# Editing a nanobody against a bacterial glutaredoxin

The starting design is a 122-residue nanobody that sets all three CDR loops against the strands and a helical patch of a glutaredoxin family protein from Gammaproteobacteria.

Target sequence: MSLQFSLYTRSRCGLCDLLHEDLLSLCRGRDVQVVSIDIDRDPALVQRYGLRVPVLVCEGRVICEGRLDREAVRAVLDRAAGRAEVN

Starting nanobody: QVQLQESGGGLVQAGGSLRLSCAVSGSISSIIVVDWYRQAPGKQRELVASLIDGVNPYYADSVKGRFTITRDNAKNTVYLQMNSLKPEDTAVYYCHAFVVIVSPPLRPESYWGQGTQVTVSS

Structure prediction before any mutation:
């Protein structure tokens, strides 16, 4: 059972690259998947996220925007690990 | 190996209702976005409604308040409930989705259905 993060990005976005890199580092060794999504491939994504990228979403909820919120992401990762242990 | 199948189109009188379905099948890890587009004869294809991250709806102004997009959480099926239909809603309606398949690499790929005709008579 893998948790999936959706990272909404644009081309030529330095903040997007930094958040992606930091997220991958934080998730190292965890059973999670990170999917990077170029919002310019879909007009609805541009409408929702275009002024906000990078946006990190998990399970339909925004976890953080702009810069990585390490506490928020760690909380999500720890909750997922607790669920996997019970199973 | 991902397929989108639309259904629910047909002929209806103005003021009537139809419910379109888009069933997404195949080895699917997740669905990022499901979109409904429509294209009337001689016009460009236009975005009508979207469901982002399975929970966040978007509606074009021309359909807001009349159309509702929902998802069956147990199935990879998205519905477009179309109420108070007008002759101007006559078009072929297309389902489009960004889907992450279970095979690496994990990136969304674009898939389209074949379309379903909606005809609204006055």
């Amino acid at each position: 059972m893998s948790l999936q993060f959706s990272l909404y990005t644009r081309s030529r976005c330095g903040l997007c690259d930094l958040l992606h890199e930091d997220l991958l580092s934080l998730c190292r060794g965890r059973d999670v998947q990170v999917v990077s999504i170029d919002i310019d491939r879909d007009p609805a994504l541009v409408q929702r996220y275009g002024l906000r990228v990078p946006v990190l979403v998990c399970e339909g909820r925004v976890i953080c925007e702009g810069r990585l919120d390490r506490e928020a992401v760690r909380a999500v990762l720890d909750r997922a690990a607790g669920r996997a242990e019970v199973n | 190996q991902v397929q989108l199948q639309e259904s629910g189109g047909g002929l209806v009188q103005a003021g009537g209702s139809l419910r379109l379905s888009c069933a997404v099948s195949g080895s699917i890890s997740s669905i990022i976005v499901v979109d409904w587009y429509r294209q009337a004869p001689g016009k460009q294809r236009e975005l009508v409604a979207s469901l982002i991250d399975g929970v966040n709806p978007y509606y074009a102004d021309s359909v807001k308040g009349r159309f509702t997009i929902t998802r069956d959480n147990a199935k990879n099926t998205v519905y477009l409930q179309m109420n108070s239909l007008k002759p101007e809603d006559t078009a072929v309606y297309y389902c489009h989705a960004f889907v992450v398949i279970v095979s690496p690499p994990l990136r969304p790929e674009s898939y389209w259905g074949q379309g379903t005709q909606v005809t609204v008579s006055s």

Every structure and binding outcome here comes from computation, not experiment. Residues are numbered sequentially along each chain, without an antibody scheme.

In CDR1, Ile32 rests on the target's Tyr8 and Ile37. In CDR2, Ile52 covers the target's helix and Asp53 hydrogen-bonds to its Tyr8 and Tyr49. CDR3 lies along the target's Gln33, Val35, Ile37 and Arg41. Each candidate edits the parent, meaning the best design so far, which is initially this one.

1. I52Y + Y58L + F98Y. In CDR2, Ile52 packs against target Ala44, Leu45 and Arg48, and Tyr58 against Gln47. CDR3's Phe98 meets target Arg41 and Asp42. The predicted verdict is sharply reduced binding. No reliable pose emerges, so the parent stays. Tyrosine may be too bulky against the helix, but any of the edits could be responsible.

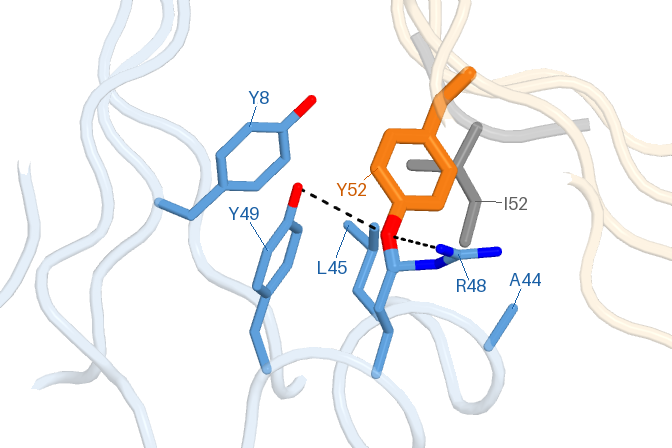
I52Y beside target Ala44, Leu45 and Arg48, with the old side chain gray, the new one orange and target residues blue. Here and below, any dashes link polar atoms that lie close in one sampled model; the text counts only contacts that most of the models share.

2. S29N + N56W + Y58S. CDR1's Ser29 grazes target Gln4 and Gln33, CDR2's Asn56 hydrogen-bonds to target Arg48, and Tyr58 touches target Gln47. Where these edits are made, predicted affinity climbs, and this becomes the parent. Asn29 hydrogen-bonds to Gln4, while Trp56 spreads over target Arg48, Val57, Gly60, Arg61 and Val62. Ser58 makes no steady contact, and Asp53's hold loosens. The broad tryptophan ring plausibly buries enough surface to compensate, though its contribution is not isolated.

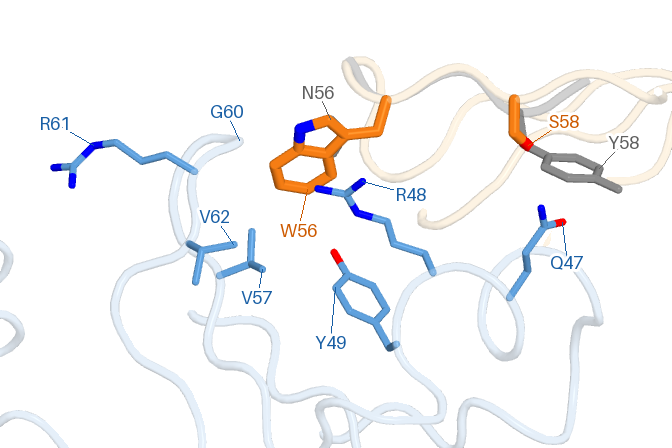
N56W and Y58S with target Gln47, Arg48, Val57 and Gly60 to Val62.

3. D53M + V100N. In this parent, Asp53 only brushes target Tyr8 and Val57, and CDR3's Val100 brushes target Val35. Here is the computed call: binding is far down. The candidate has no dependable pose and is dropped. Swapping polar and nonpolar character at both sites may matter more than those light contacts suggest.

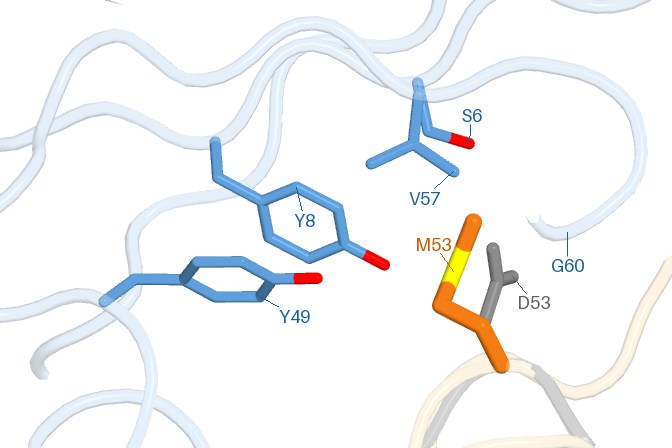
D53M overlaid on the parent's pose, near target Tyr8, Tyr49 and Val57.

4. D53F + F98N + V100Y. Alongside the lightly engaged Asp53 and Val100, this changes Phe98, now packed against target Ile37, Arg41 and Leu45. Scored against the target, the variant shows a large predicted loss in affinity. It cannot be placed confidently and is discarded. Asparagine likely covers that largely nonpolar patch poorly, and the two new rings may crowd their sites.

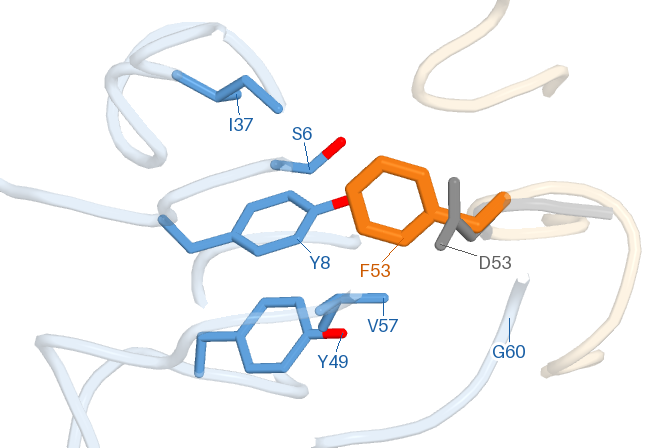
D53F overlaid on the parent's pose, near target Tyr8, Ile37 and Tyr49.

5. I32G + L106I + E109Q. Ile32 sits on target Tyr8 and Ile37. In CDR3, Leu106 touches target Gln33 and Glu109 forms a salt bridge with target Arg41. The combination greatly weakens predicted binding. No trustworthy pose remains, and the parent stands. Glycine removes a hydrophobic side chain and glutamine removes a charge, either of which could be costly.

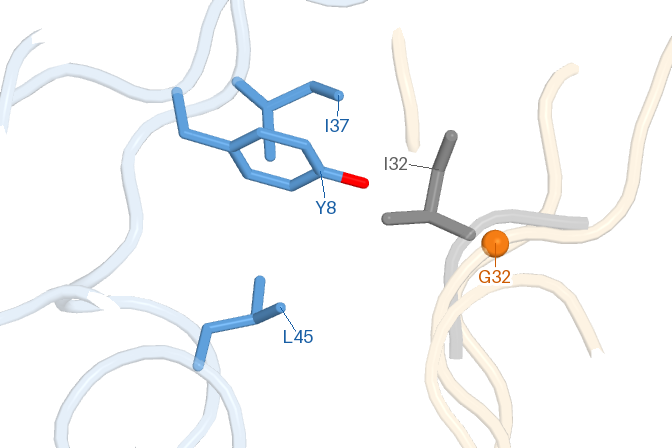
I32G overlaid on the parent's pose, with target Tyr8, Ile37 and Leu45.

6. I52V + V55Y + P108L. Ile52 lies on the target's helix, CDR2's Val55 on target Gly60, and CDR3's Pro108 on target Ile37. The modelled verdict is much reduced binding, so nothing carries forward. Val52 keeps the same partners, Tyr55 adds target Glu59, and Leu108 adds target Val35, while Glu109 loses its salt bridge. These contacts hardly explain so large a drop. Proline may have helped hold CDR3 in shape.

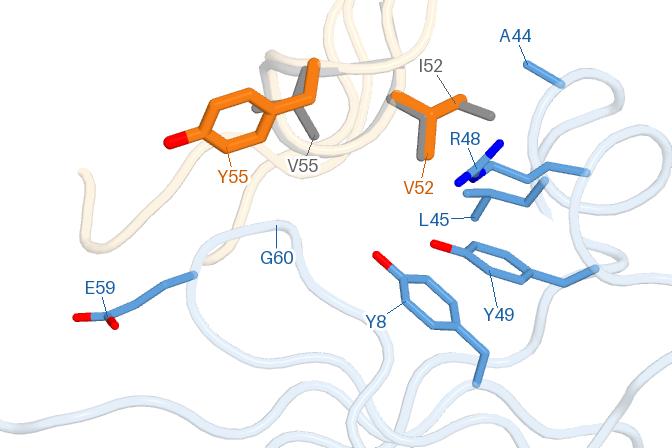
I52V and V55Y with target Ala44, Leu45, Arg48, Glu59 and Gly60.

7. F98Y + S110W. Phe98 covers target Ile37, Arg41 and Leu45, while CDR3's Ser110 just reaches Arg41. With these edits, expected affinity falls steeply. There is no convincing pose, and the parent remains. Both edits add bulk near Arg41, which suggests crowding. F98Y has now accompanied two lost poses, though it is untested alone.

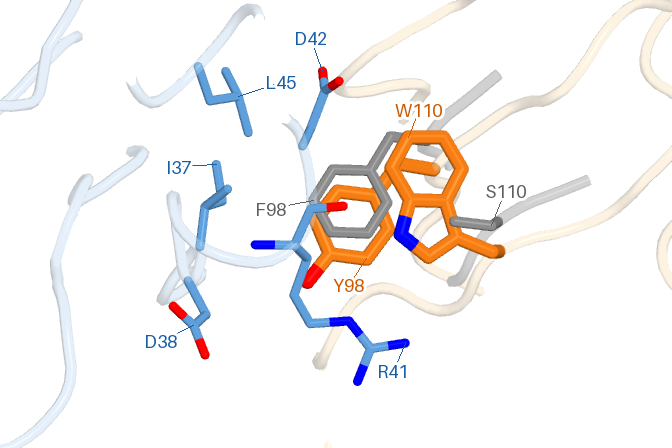
F98Y and S110W near target Ile37, Arg41, Asp42 and Leu45.

8. N29S + I32N + W56R. Asn29 hydrogen-bonds to target Gln4, Ile32 contacts target Tyr8 and Ile37, and Trp56 spans the patch around target Arg48. The computed call is that binding is well down, and the edits are dropped. Ser29 keeps the Gln4 bond, and Asn32 makes hydrogen bonds to target Ser6 and Tyr8. Arg56 offers only a backbone hydrogen bond to Arg48. Polar bonds probably cannot repay the lost packing, and a positive charge seems ill suited to this arginine-bearing patch.

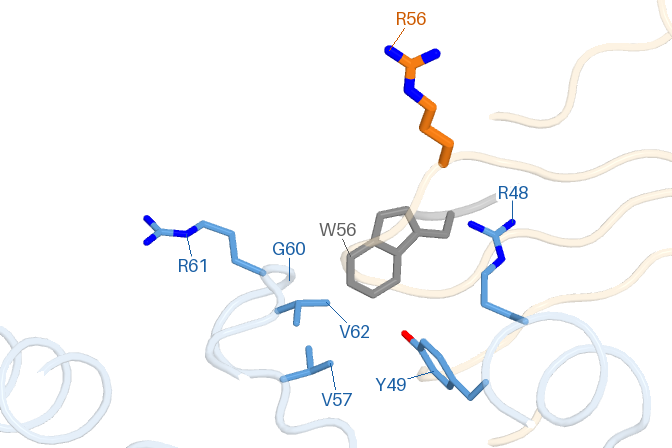
W56R with target Arg48, Val57, Arg61 and Val62.

9. F98M + L106N. Phe98 rests on target Ile37, Arg41 and Leu45, and Leu106 on target Gln33. This variant scores a predicted gain in affinity and becomes the parent. Met98 keeps Arg41 and Leu45, while Asn106 skims target Val34 and Val35. Asp53 regains its packing on target Tyr8 and its hydrogen bond to Tyr49, and Val100 settles onto Val35, although Glu109's salt bridge goes and Trp56 covers less. Flexible methionine may let the nanobody seat better, but the two edits share the credit.

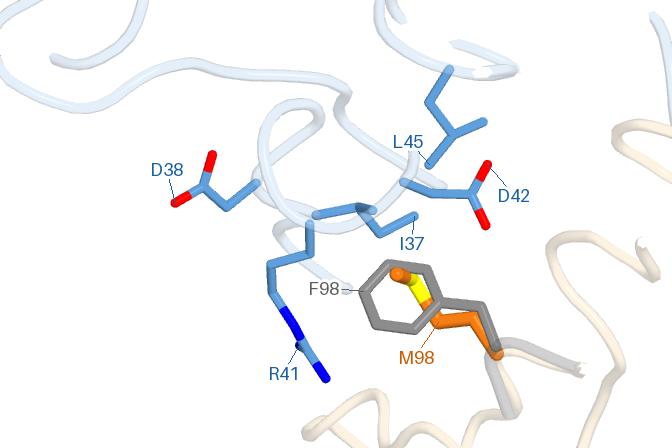
F98M with target Ile37, Arg41, Asp42 and Leu45.

10. N29T + S30H. In CDR1, Asn29 now merely grazes target Gln4, while Ser30 hydrogen-bonds to it. The pair leaves predicted binding essentially unchanged, so the parent is kept. Thr29 brushes target Gln4 and Gln33, and His30 packs against Gln4. This edge of the interface seems to accept packing in place of a hydrogen bond.

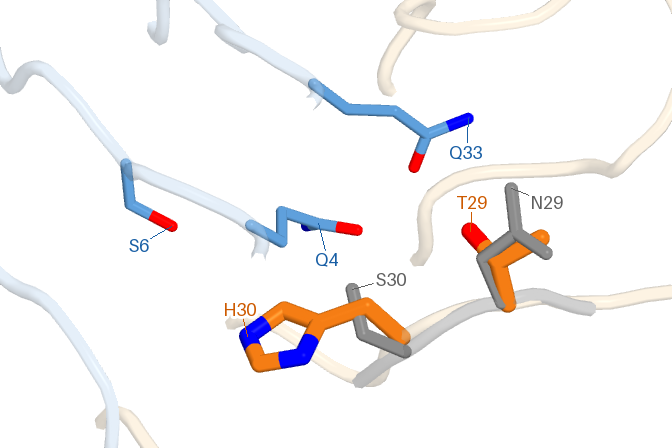
S30H and N29T with target Gln4, Ser6 and Gln33.

11. I32L + D35E + S110N. Ile32 packs against target Tyr8 and Ile37, binder Asp35 sits near the like-charged target Asp42, and Ser110 grazes target Arg41. The verdict is heavily reduced predicted binding, and the parent stays. The pose shifts, leaving none of the new residues in steady contact. Leucine branches differently from isoleucine and may fit less well, while glutamate retains the charge that could repel Asp42.

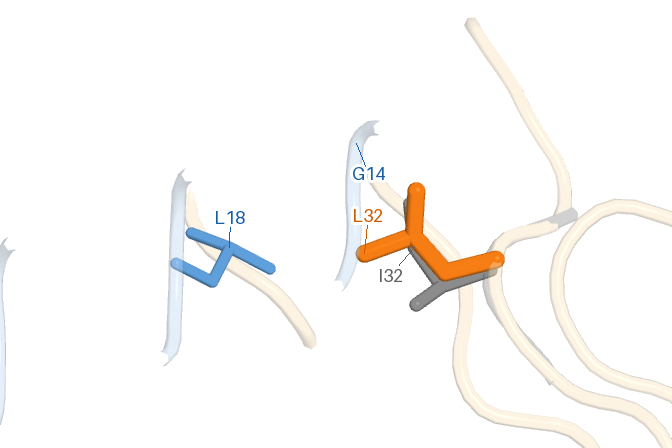
I32L with the parent overlaid on the new pose, alongside target Gly14 and Leu18.

12. V100I + P108F + S110Q. Val100 and Pro108 both lie on target Val35. Pro108 also has a backbone hydrogen bond to target Arg41, which Ser110 brushes. Where these edits are made, modelled affinity drops sharply, and none is kept. Ile100 and Gln110 hold their old partners. Phe108 packs against target Ile37 and Arg41 without the backbone bond, and Ser30 loses its bond to target Gln4. As in candidate 6, replacing proline may disturb the loop.

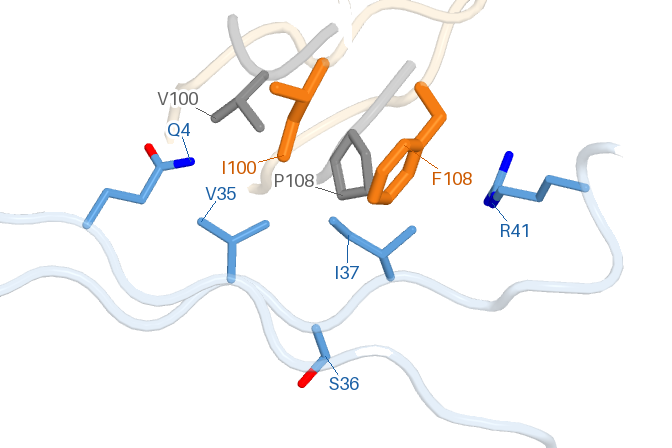
P108F and V100I with target Val35, Ile37 and Arg41.

13. I32D + D53G. Both old residues pack against target Tyr8. Ile32 also touches target Ile37, and Asp53 hydrogen-bonds to target Tyr8 and Tyr49. Here is the prediction: binding is far down. No credible pose is found, and the parent holds. Putting a charge on a hydrophobic patch while removing both hydrogen bonds probably undermines the whole Tyr8 site.

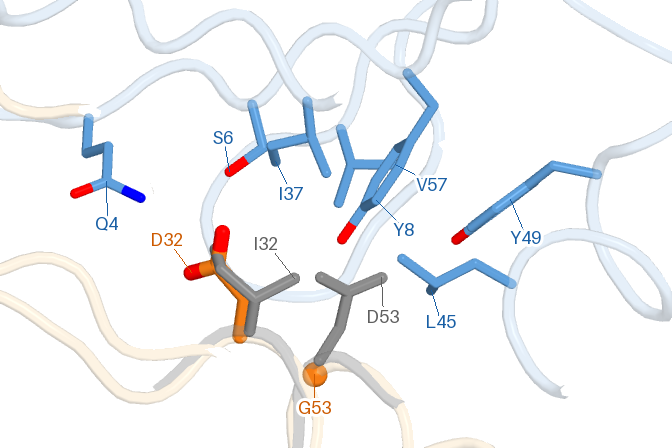
I32D and D53G overlaid on the parent's pose, with target Tyr8, Ile37 and Tyr49.

14. D53N + V100Y + S110T. Asp53 bonds to the two target tyrosines, Val100 sits on target Val35, and Ser110 skims target Arg41. Against the target, this variant scores a steep loss in expected affinity. Its pose is uncertain, and it is set aside. Asparagine resembles aspartate but may accept the tyrosines' hydrogen bonds less well. Alternatively, Tyr100 may be too large.

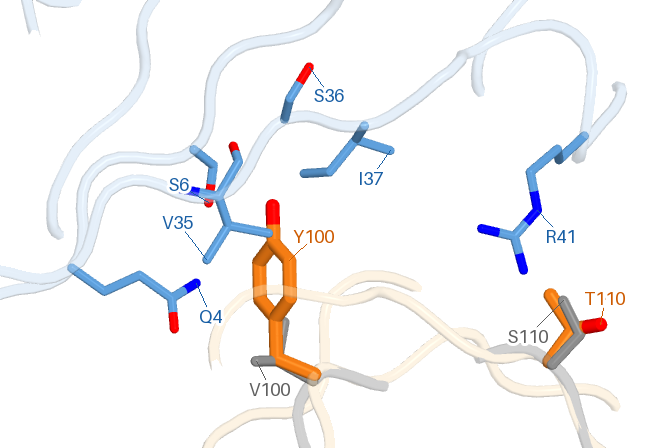
V100Y and S110T overlaid on the parent's pose, near target Val35, Ile37 and Arg41.

15. N29D + D53R. Asn29 lightly touches target Gln4, and Asp53 engages target Tyr8 and Tyr49. The pair severely weakens computed binding. With no reliable pose, it does not replace the parent. Position 29 has tolerated serine, asparagine and threonine, so suspicion falls mainly on Arg53, a long hydrogen-bond donor replacing a short acceptor.

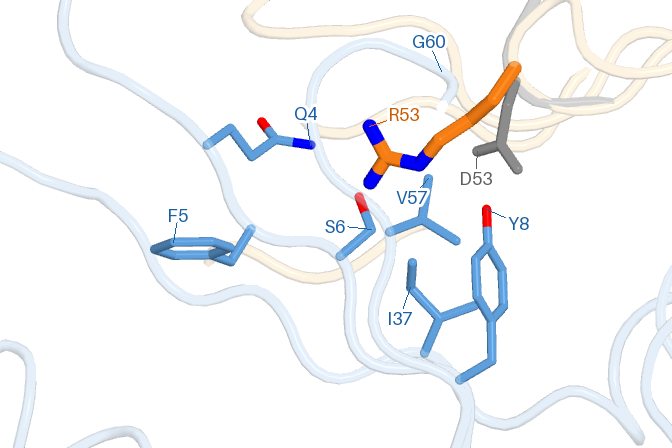
D53R overlaid on the parent's pose, near target Ser6, Tyr8 and Val57.

16. D35F + W56L + S110R. Asp35 is close to target Asp42, Trp56 packs against target Arg48, and Ser110 grazes target Arg41. The predicted verdict is greatly reduced binding, so the parent stays. Phe35 meets target Asp42 and Ala44. Arg110 forms a salt bridge with Asp42 and hydrogen-bonds to the backbone of target Asp38, but sits against the like-charged Arg41. Leu56 scarcely reaches Arg48, and both Ile32 and Asp53 stop packing on target Tyr8. The new contacts apparently cannot offset those losses.

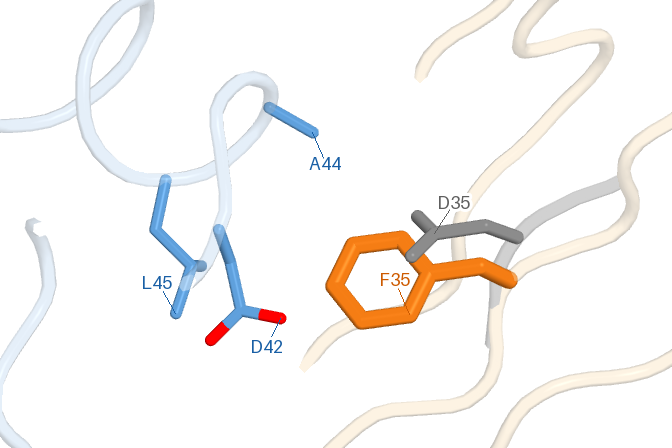
D35F with target Asp42, Ala44 and Leu45.

The best design overall is candidate 9, carrying S29N + N56W + Y58S + F98M + L106N. Its interface is modelled with confidence, and it is predicted to bind better than the start.

Final nanobody: QVQLQESGGGLVQAGGSLRLSCAVSGSINSIIVVDWYRQAPGKQRELVASLIDGVWPSYADSVKGRFTITRDNAKNTVYLQMNSLKPEDTAVYYCHAMVVIVSPPNRPESYWGQGTQVTVSS

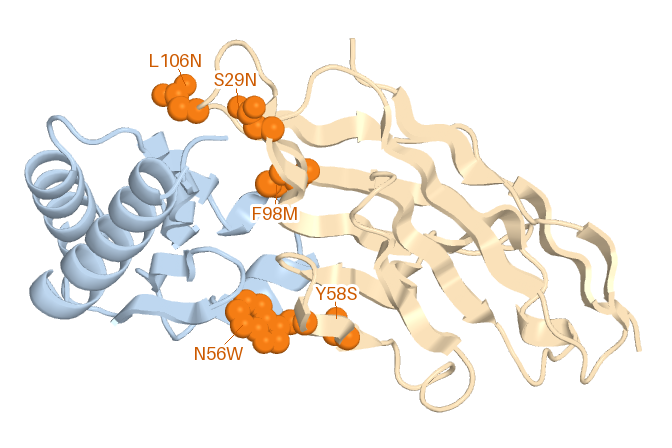
The final complex, with the target pale blue, the nanobody pale orange and side chains that differ from the start as orange spheres.

What does this target want? Because edits always came in groups, preferences at single positions remain inferences. At target Tyr8, the predictions favor two partners: hydrophobic Ile32, which also covers target Ile37, and short, acidic Asp53, which also bonds to target Tyr49. Every candidate replacing either fares much worse in the models.

Along the target's helix, they favor compact, nonpolar Ile52, a broad Trp56 against target Arg48, and flexible Met98 over target Arg41 and Leu45. Small Val100 and rigid Pro108 suit target Val35, and Val55 rests on target Gly60. Binder positions 29 and 30, beside target Gln4, appear more forgiving.

The predictions argue against tyrosine at binder positions 52, 98 and 100, extra bulk at 108 and 110, and trading the packing around target Tyr8 for new polar contacts.